The target is spore coat protein I from Clostridium botulinum CFSAN001627, possibly a single domain of it: MDNNDIWVIDFDKCKYDYCALDISYCLRRLLRRDGTKWNVELTINFLNQYEKYNTLTIDDYKYILSYLAFPQKYWKISRDYYANISKCNKKAFMSLIEKAVVQHEDQLTFARKFTEYIEFKFGVKL

The starting binder is a 126-residue nanobody: QVQLQESGGGLVQAGGSLRLSCAASGNTEGIILMGWYRQAPGKERELVASIDRSGRKNYADSVKGRFTISRDNAKNTVYLQMNSLKPEDTAVYYCAAMKLEYDGTNPDDSRLKTYWGQGTQVTVSS

The two are predicted to dock like this:
């Protein structure tokens, strides 16, 4: 039910500009939804549908992987820590990092699997 | 389980042609990418050509213009037409398929599994 509807809806929302950035932004929003849990199949199916009409190069795939694998929560937490390092409660900061690590497990698993797909598809090692 | 059966290898003189076939059988639903890899003695296995569900093809630089990958979806079969063969094309050629699988109990487990054939020898004499 949801997978087929999600594919159609999300493709339509991203249809007007097919650059790697717009694809990455659309996929990130989909993959962050609780119901998707960073499902790599969703990404591969989306890209396969897109590639029926447009070619994506290995550089496009590398861009998309890098964008989706970027640990945005860690970046925001780290940025806030360094901005207040002289006043920071380090134990409270480590607790926030520990919680963010748990929340990123799905993203890390996605990144590893999507990397494997790209490596097979293009015959490269990233 | 997926079984891959290669055929069409053999001995051919330089400048000649061969056509490799790879028939996929078993539980083939979920195959997202198929391709041909080769391994010459003492060398690492390398991509020759791949084809995904969208029909997008990728080739190693060393074979572009000489080799063509194609697919017959009705037969779950992938072909590699090899023209203008050179002695450096001598290798064992492996069919490979990448499949999305679930363990049946956890949809969060994204499972990319690669299946390999037993390989077929291609020998190109001077």
């Amino acid at each position: 039910m949801d997978n087929n509807d999600i594919w159609v809806i999300d493709f339509d929302k991203c249809k007007y500009d097919y650059c790697a950035l717009d694809i990455s932004y659309c996929l990130r929003r989909l993959l962050r939804r609780d119901g998707t849990k960073w499902n790599v199949e969703l990404t591969i199916n989306f890209l396969n549908q897109y590639e029926k009409y447009n070619t994506l190069t290995i550089d496009d795939y590398k861009y998309i992987l890098s964008y989706l694998a970027f640990p945005q929560k860690y970046w925001k937490i780290s940025r806030d820590y360094y901005a207040n390092i002289s006043k920071c409660n380090k134990k409270a900061f480590m607790s926030l990092i520990e919680k963010a690590v748990v929340q990123h497990e799905d993203q890390l698993t996605f990144a590893r699997k999507f990397t494997e797909y790209i490596e097979f598809k293009f015959g490269v090692k990233l | 389980q997926v079984q891959l059966q290669e055929s069409g290898g053999g001995l051919v003189q330089a400048g000649g042609s061969l056509r490799l076939s790879c028939a996929a059988s078993g539980n083939t639903e979920g195959i997202i990418l198929m391709g041909w890899y080769r391994q010459a003695p003492g060398k690492e296995r390398e991509l020759v050509a791949s084809i995904d569900r969208s029909g997008r093809k990728n080739y190693a630089d060393s074979v572009k213009g000489r080799f063509t990958i194609s697919r017959d979806n009705a037969k779950n079969t992938v072909y590699l037409q090899m023209n203008s063969l050179k002695p450096e094309d001598t290798a064992v050629y492996y069919c490979a398929a990448m499949k999305l699988e679930y363990d049946g109990t956890n949809p969060d487990d994204s499972r990319l599994k690669t299946y390999w054939g037993q390989g077929t020898q291609v020998t190109v004499s001077s």

The site is largely helical, combining the target's V40 to E51 stretch with its K113 to F122 stretch and nearby loops. It presents the aromatic rings of Y117, F120 and F122 among charged residues, including E41, E51, K113 and K121. Numbering runs sequentially along each chain, without an antibody scheme.

All structures and changes in binding come from computation, not experiment. Each round edits the parent sequence, the best nanobody so far.

## Round 1: L33W, Y102H, S110H

Together, L33W, Y102H and S110H are predicted to be strongly deleterious. In the parent sequence, L33 in CDR1 lies against the target's Y117, F120 and K121. In CDR3, Y102 hydrogen-bonds to target E41, and the S110 backbone to target K113. The variant has no reliable pose, so crowding by tryptophan and the shorter reach of histidine 102 are only possible explanations.

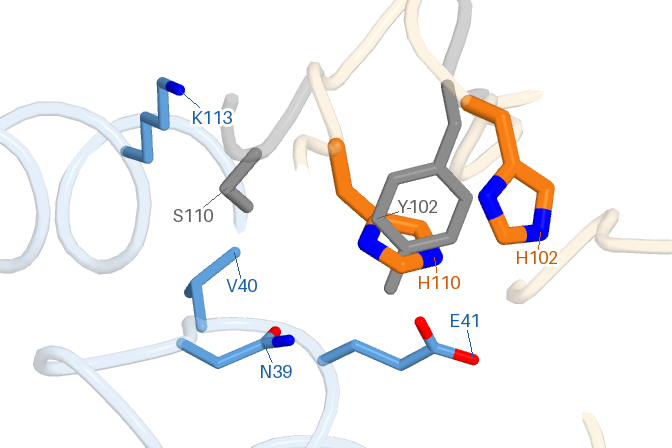
S110H and Y102H, overlaid on the parent pose near target E41 and K113, with old side chains gray, new ones orange and target residues blue. Only one of the repeated predictions is pictured each time, with dashes for its possible hydrogen bonds; a bond that most other predictions lack is treated as absent in the text.

## Round 2: D109T, L112V

The CDR3 pair D109T and L112V is predicted to be neutral, and the parent sequence stays. Position 109 only grazes target K113 with either side chain. The shorter V112 keeps leucine's contact with K113 but no longer reaches target Y117, a loss that seems tolerable.

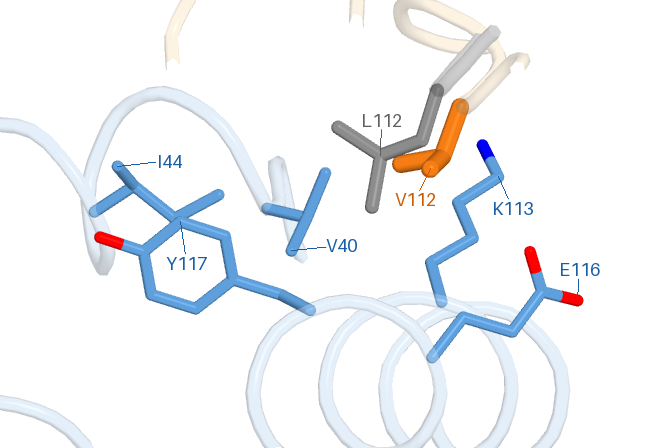
L112V beside target K113, E116 and Y117.

## Round 3: D52E, P107S

With D52E and P107S, the nanobody ranks lower. D52 in CDR2 forms a salt bridge with target K121, close to the like-charged target E51. Glutamate preserves both relationships and adds a hydrogen bond to target Y117, but binder L33 loses Y117 and binder N58 loses target F122. The longer acid may displace its neighbours. Position 107 has no lasting contact either way, although removing proline could loosen CDR3.

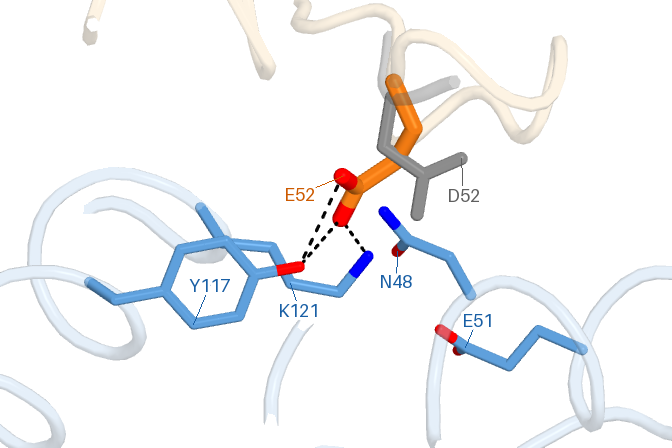
D52E among target E51, Y117 and K121.

## Round 4: S54G, M98L

The variant carrying S54G and M98L outperforms the parent sequence in silico and replaces it. S54 in CDR2 rests against target N48 and K52, whereas glycine merely brushes N48. In CDR3, leucine keeps methionine's contacts with target Y117 and F120. Binder S110 gains another hydrogen bond to target K113, while binder I32 leaves target I44. Leucine may suit the rings because it is hydrophobic and less flexible, but glycine could also help by easing the CDR2 turn.

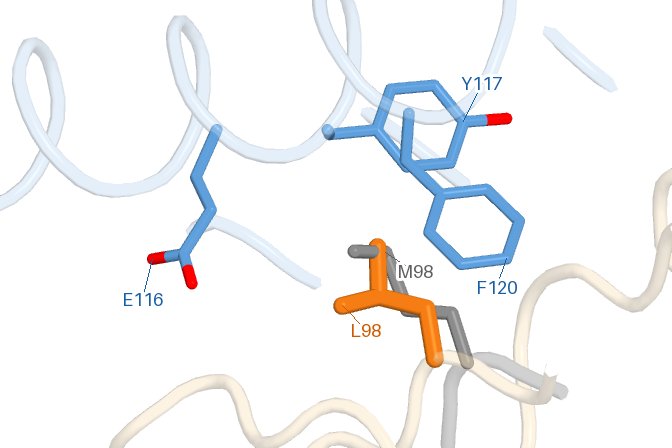
M98L against target Y117 and F120.

## Round 5: A96V, Y102F

Combining A96V and Y102F makes the nanobody far less likely to bind, by the model, and no dependable pose emerges. A96 sits against target F120, where valine may be too bulky. Phenylalanine lacks the hydroxyl that Y102 offers to target E41. Either change could account for the drop.

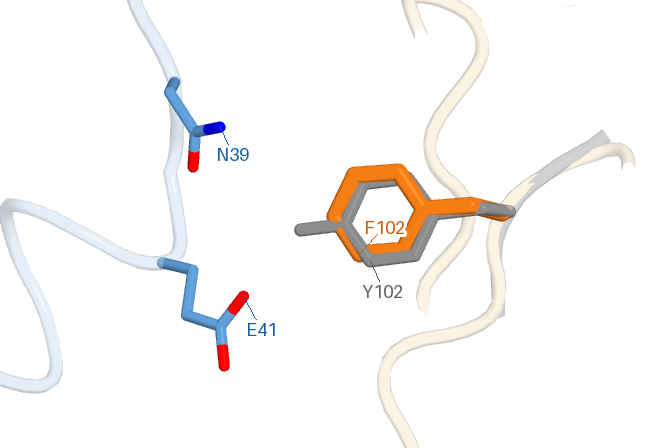
Y102F, overlaid on the parent pose near target N39 and E41.

## Round 6: D52T, N58T

The CDR2 edits D52T and N58T rank much lower. Uncharged T52 cannot form the salt bridge to target K121 and only skims that region. T58 still touches target F122 but lacks the hydrogen bond that N58 now makes to the K121 backbone. Binder R53 also loses a salt bridge to target E41, although binder I32 regains target I44. These polar links seem worth more than relieving the repulsion between binder D52 and target E51.

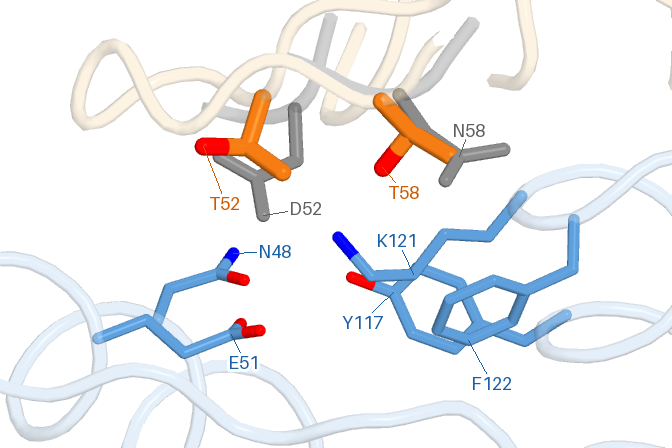
D52T and N58T near target E51, K121 and F122.

## Round 7: L33R, R56K, T114L

The combination of L33R, R56K and T114L underperforms badly in silico and cannot be placed with confidence. Arginine at 33 would bring positive charge toward target K121. Binder R56 pairs with target E51 and hydrogen-bonds to the adjoining loop, a network that lysine may struggle to reproduce. Leucine would add bulk where binder T114 meets target F120. Their effects cannot be separated.

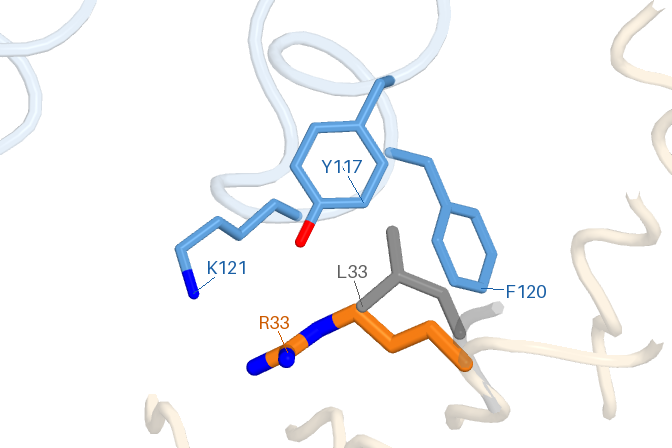
L33R near target Y117, F120 and K121.

## Round 8: L33M, N58W

A large predicted penalty follows L33M and N58W. Methionine retains leucine's contacts with target Y117, F120 and K121. Tryptophan still meets target F122, but the hydrogen bond from position 58 to the K121 backbone disappears, as does the salt bridge between binder R53 and target E41. Both losses also occurred in round 6, which casts suspicion on replacing N58 without proving it responsible.

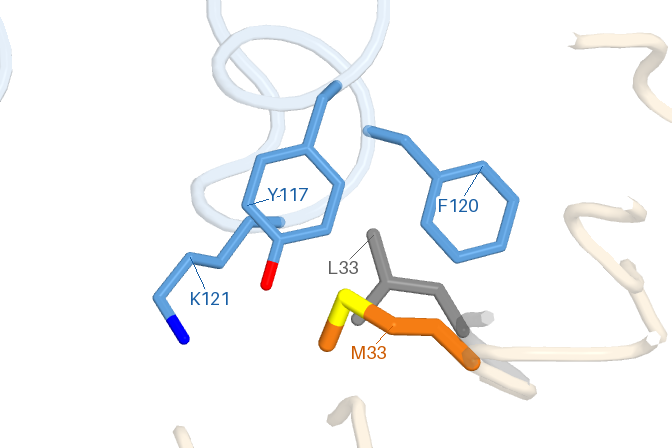
L33M beside target Y117, F120 and K121.

## Round 9: L98I, S110D

With L98I and S110D, the design ranks far lower and has no trustworthy pose. Isoleucine branches closer to the backbone than leucine and may fit poorly against target Y117 and F120. Aspartate might seem a natural partner for target K113, but serine already hydrogen-bonds to it, and added charge need not preserve that geometry.

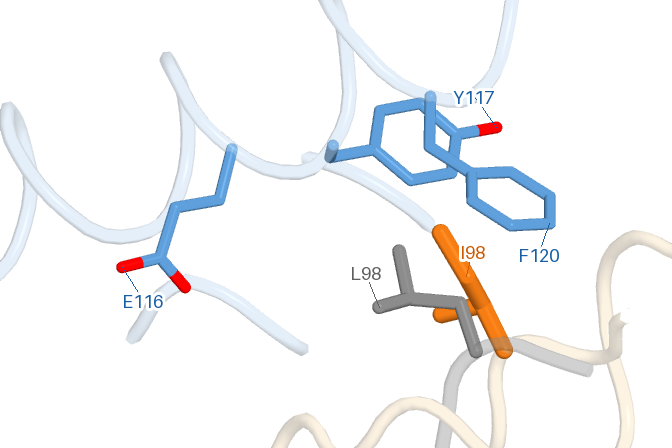
L98I next to target Y117 and F120.

## Round 10: D52L, L98Y

The model makes binding much less likely with D52L and L98Y, leaving the pose unresolved. Leucine at 52 removes the charge that pairs with target K121 and puts a hydrocarbon in polar surroundings. Tyrosine at 98 may be too large for the space beside target Y117 and F120.

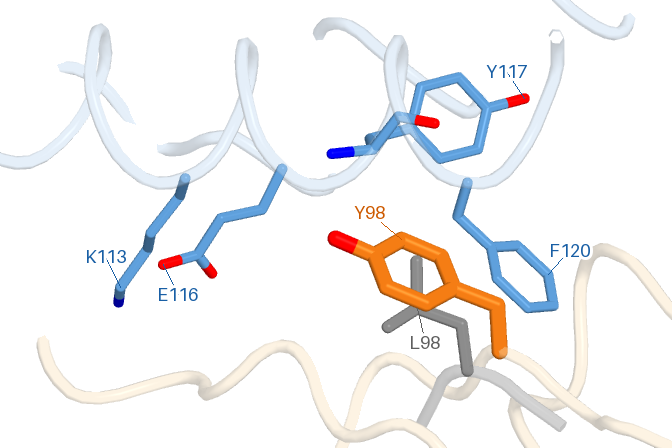
L98Y near target E116, Y117 and F120.

## Round 11: G30N, L100I, D103Y

Taken together, G30N, L100I and D103Y are predicted to be beneficial, and all three enter the parent sequence. N30 in CDR1 makes a glancing contact with target E41 that glycine lacked. I100 lies against E41 as leucine did, and position 103 has no persistent contact before or after. The contacts do little to explain the gain, though removing an acid from the loop facing E41 might help.

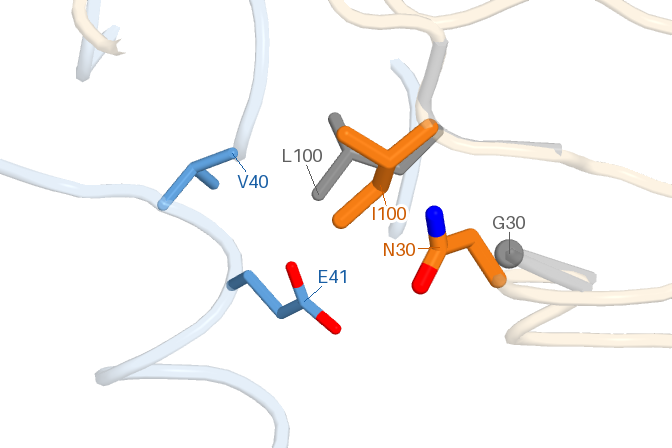
L100I and G30N near target V40 and E41.

## Round 12: S50F, S110D

The pair S50F and S110D is predicted to be highly deleterious, with no credible pose. S50 in CDR2 nestles against target K121 and hydrogen-bonds to its backbone. Phenylalanine is much larger and has no hydroxyl. S110D again alters a hydrogen-bonding partner of target K113, but it has now appeared in two poor variants without being tested alone.

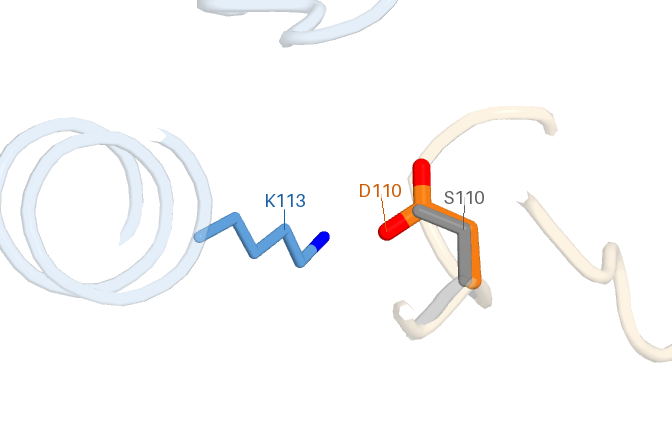
S110D, overlaid on the parent pose beside target K113.

## Round 13: R53F, I100M

Introducing R53F and I100M drops the design far down the ranking. R53 forms a salt bridge with target E41 and a hydrogen bond with target N45, whereas phenylalanine finds no stable contact. Binder S50 and R56 lose some contacts too. M100 keeps E41 and also reaches target V40, so the lost arginine is the likelier cause.

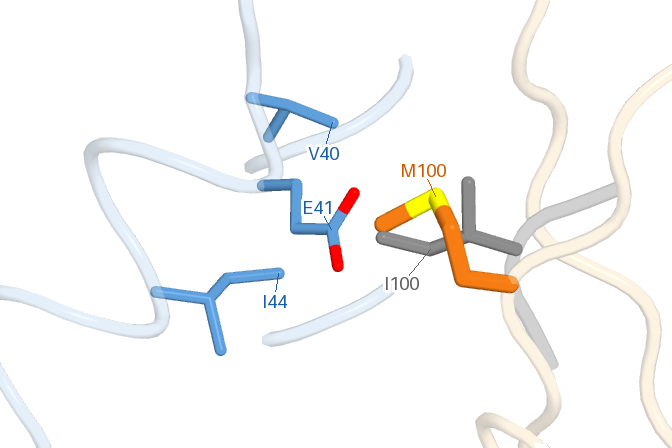
I100M near target V40, E41 and I44.

## Round 14: L33A, D108P

With L33A and D108P, the design ranks higher and becomes the parent sequence. Alanine keeps target F120 but gives up Y117 and K121, and proline drops the contact D108 made with target K37. Binder D52 gains a hydrogen bond to Y117. Binder R56 trades its hydrogen bonds with target E51, N54 and T55 for one to the target L56 backbone, while nearing the like-charged K121. Alanine may give CDR2 room to settle, or proline may stiffen CDR3 usefully.

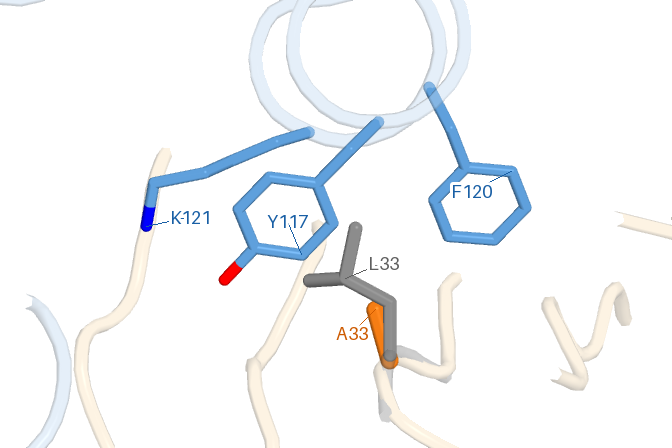
L33A facing target Y117, F120 and K121.

## Round 15: G54S, L98F, Y102H

The set G54S, L98F and Y102H falls far below the parent sequence in silico and yields no convincing pose. Serine restores the starting residue near target N48. Phenylalanine may crowd target Y117 and F120, and histidine may not reach target E41 as tyrosine does.

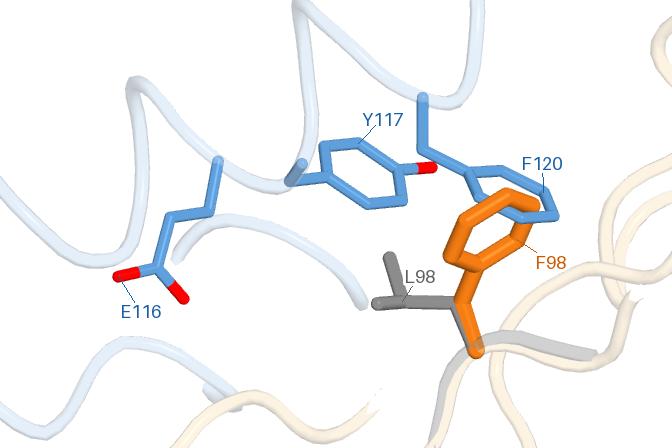
L98F, overlaid on the parent pose near target Y117 and F120.

## Round 16: A97W, P107N

The CDR3 edits A97W and P107N leave the ranking essentially unchanged and are not kept. Tryptophan, like alanine, makes only marginal contact with target F120. P107 rests against target K37, whereas asparagine hydrogen-bonds to the K37 and W38 backbone, touches N39, and links to K113 through its own backbone. These gains may be offset, since binder D52 loses its bond to target Y117 and binder R56 its bond to target L56.

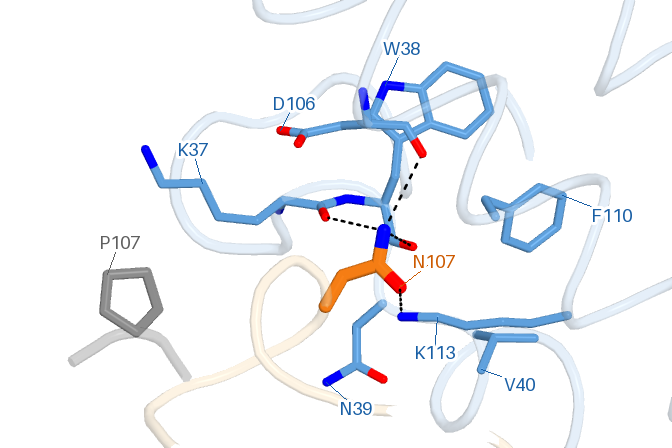
P107N near target K37, W38, N39 and K113, with the old binder overlaid on the new pose.

## What the target favors

The best design comes from round 14 and carries G30N, L33A, S54G, M98L, L100I, D103Y and D108P. It ranks far above the start and has a confidently predicted interface.

Its sequence is: QVQLQESGGGLVQAGGSLRLSCAASGNTENIIAMGWYRQAPGKERELVASIDRGGRKNYADSVKGRFTISRDNAKNTVYLQMNSLKPEDTAVYYCAALKIEYYGTNPPDSRLKTYWGQGTQVTVSS

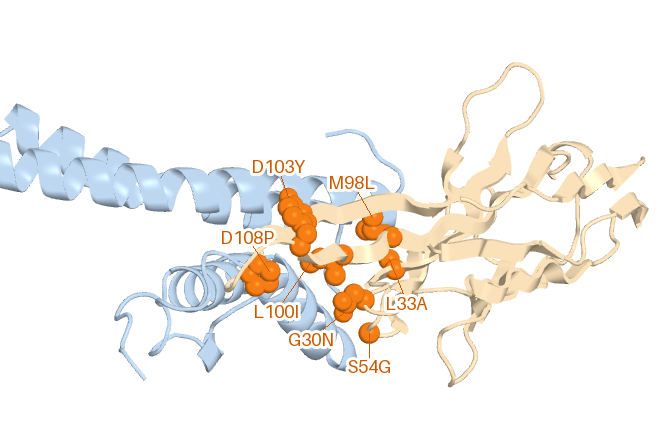
The final complex, with the target pale blue, the binder pale orange and side chains that differ from the start as orange spheres.

The predictions favor a close fit around target Y117 and F120, supplied by binder I32, A33, A96, L98, L112 and T114. Framework Y37 adds packing and a hydrogen bond to the F120 backbone, while binder L47 and N58 cover target F122. Small or moderate aliphatic side chains suit this patch, notably alanine at 33 and leucine at 98.

Around it, the model favors specific polar partners. Binder S50 and D52 supply a small hydroxyl and a short acid for target K121. The binder's R53 and R56 provide positive charge for target E41 and E51, its Y102 offers a hydroxyl to E41, and its S110 hydrogen-bonds to target K113.

The predictions discourage replacing these polar residues or N58, adding bulk at 33, 50 or 96, and putting isoleucine or an aromatic ring at 98. Because every edit was tested in combination, these are patterns rather than isolated effects, and extra contacts alone do not ensure better predicted binding.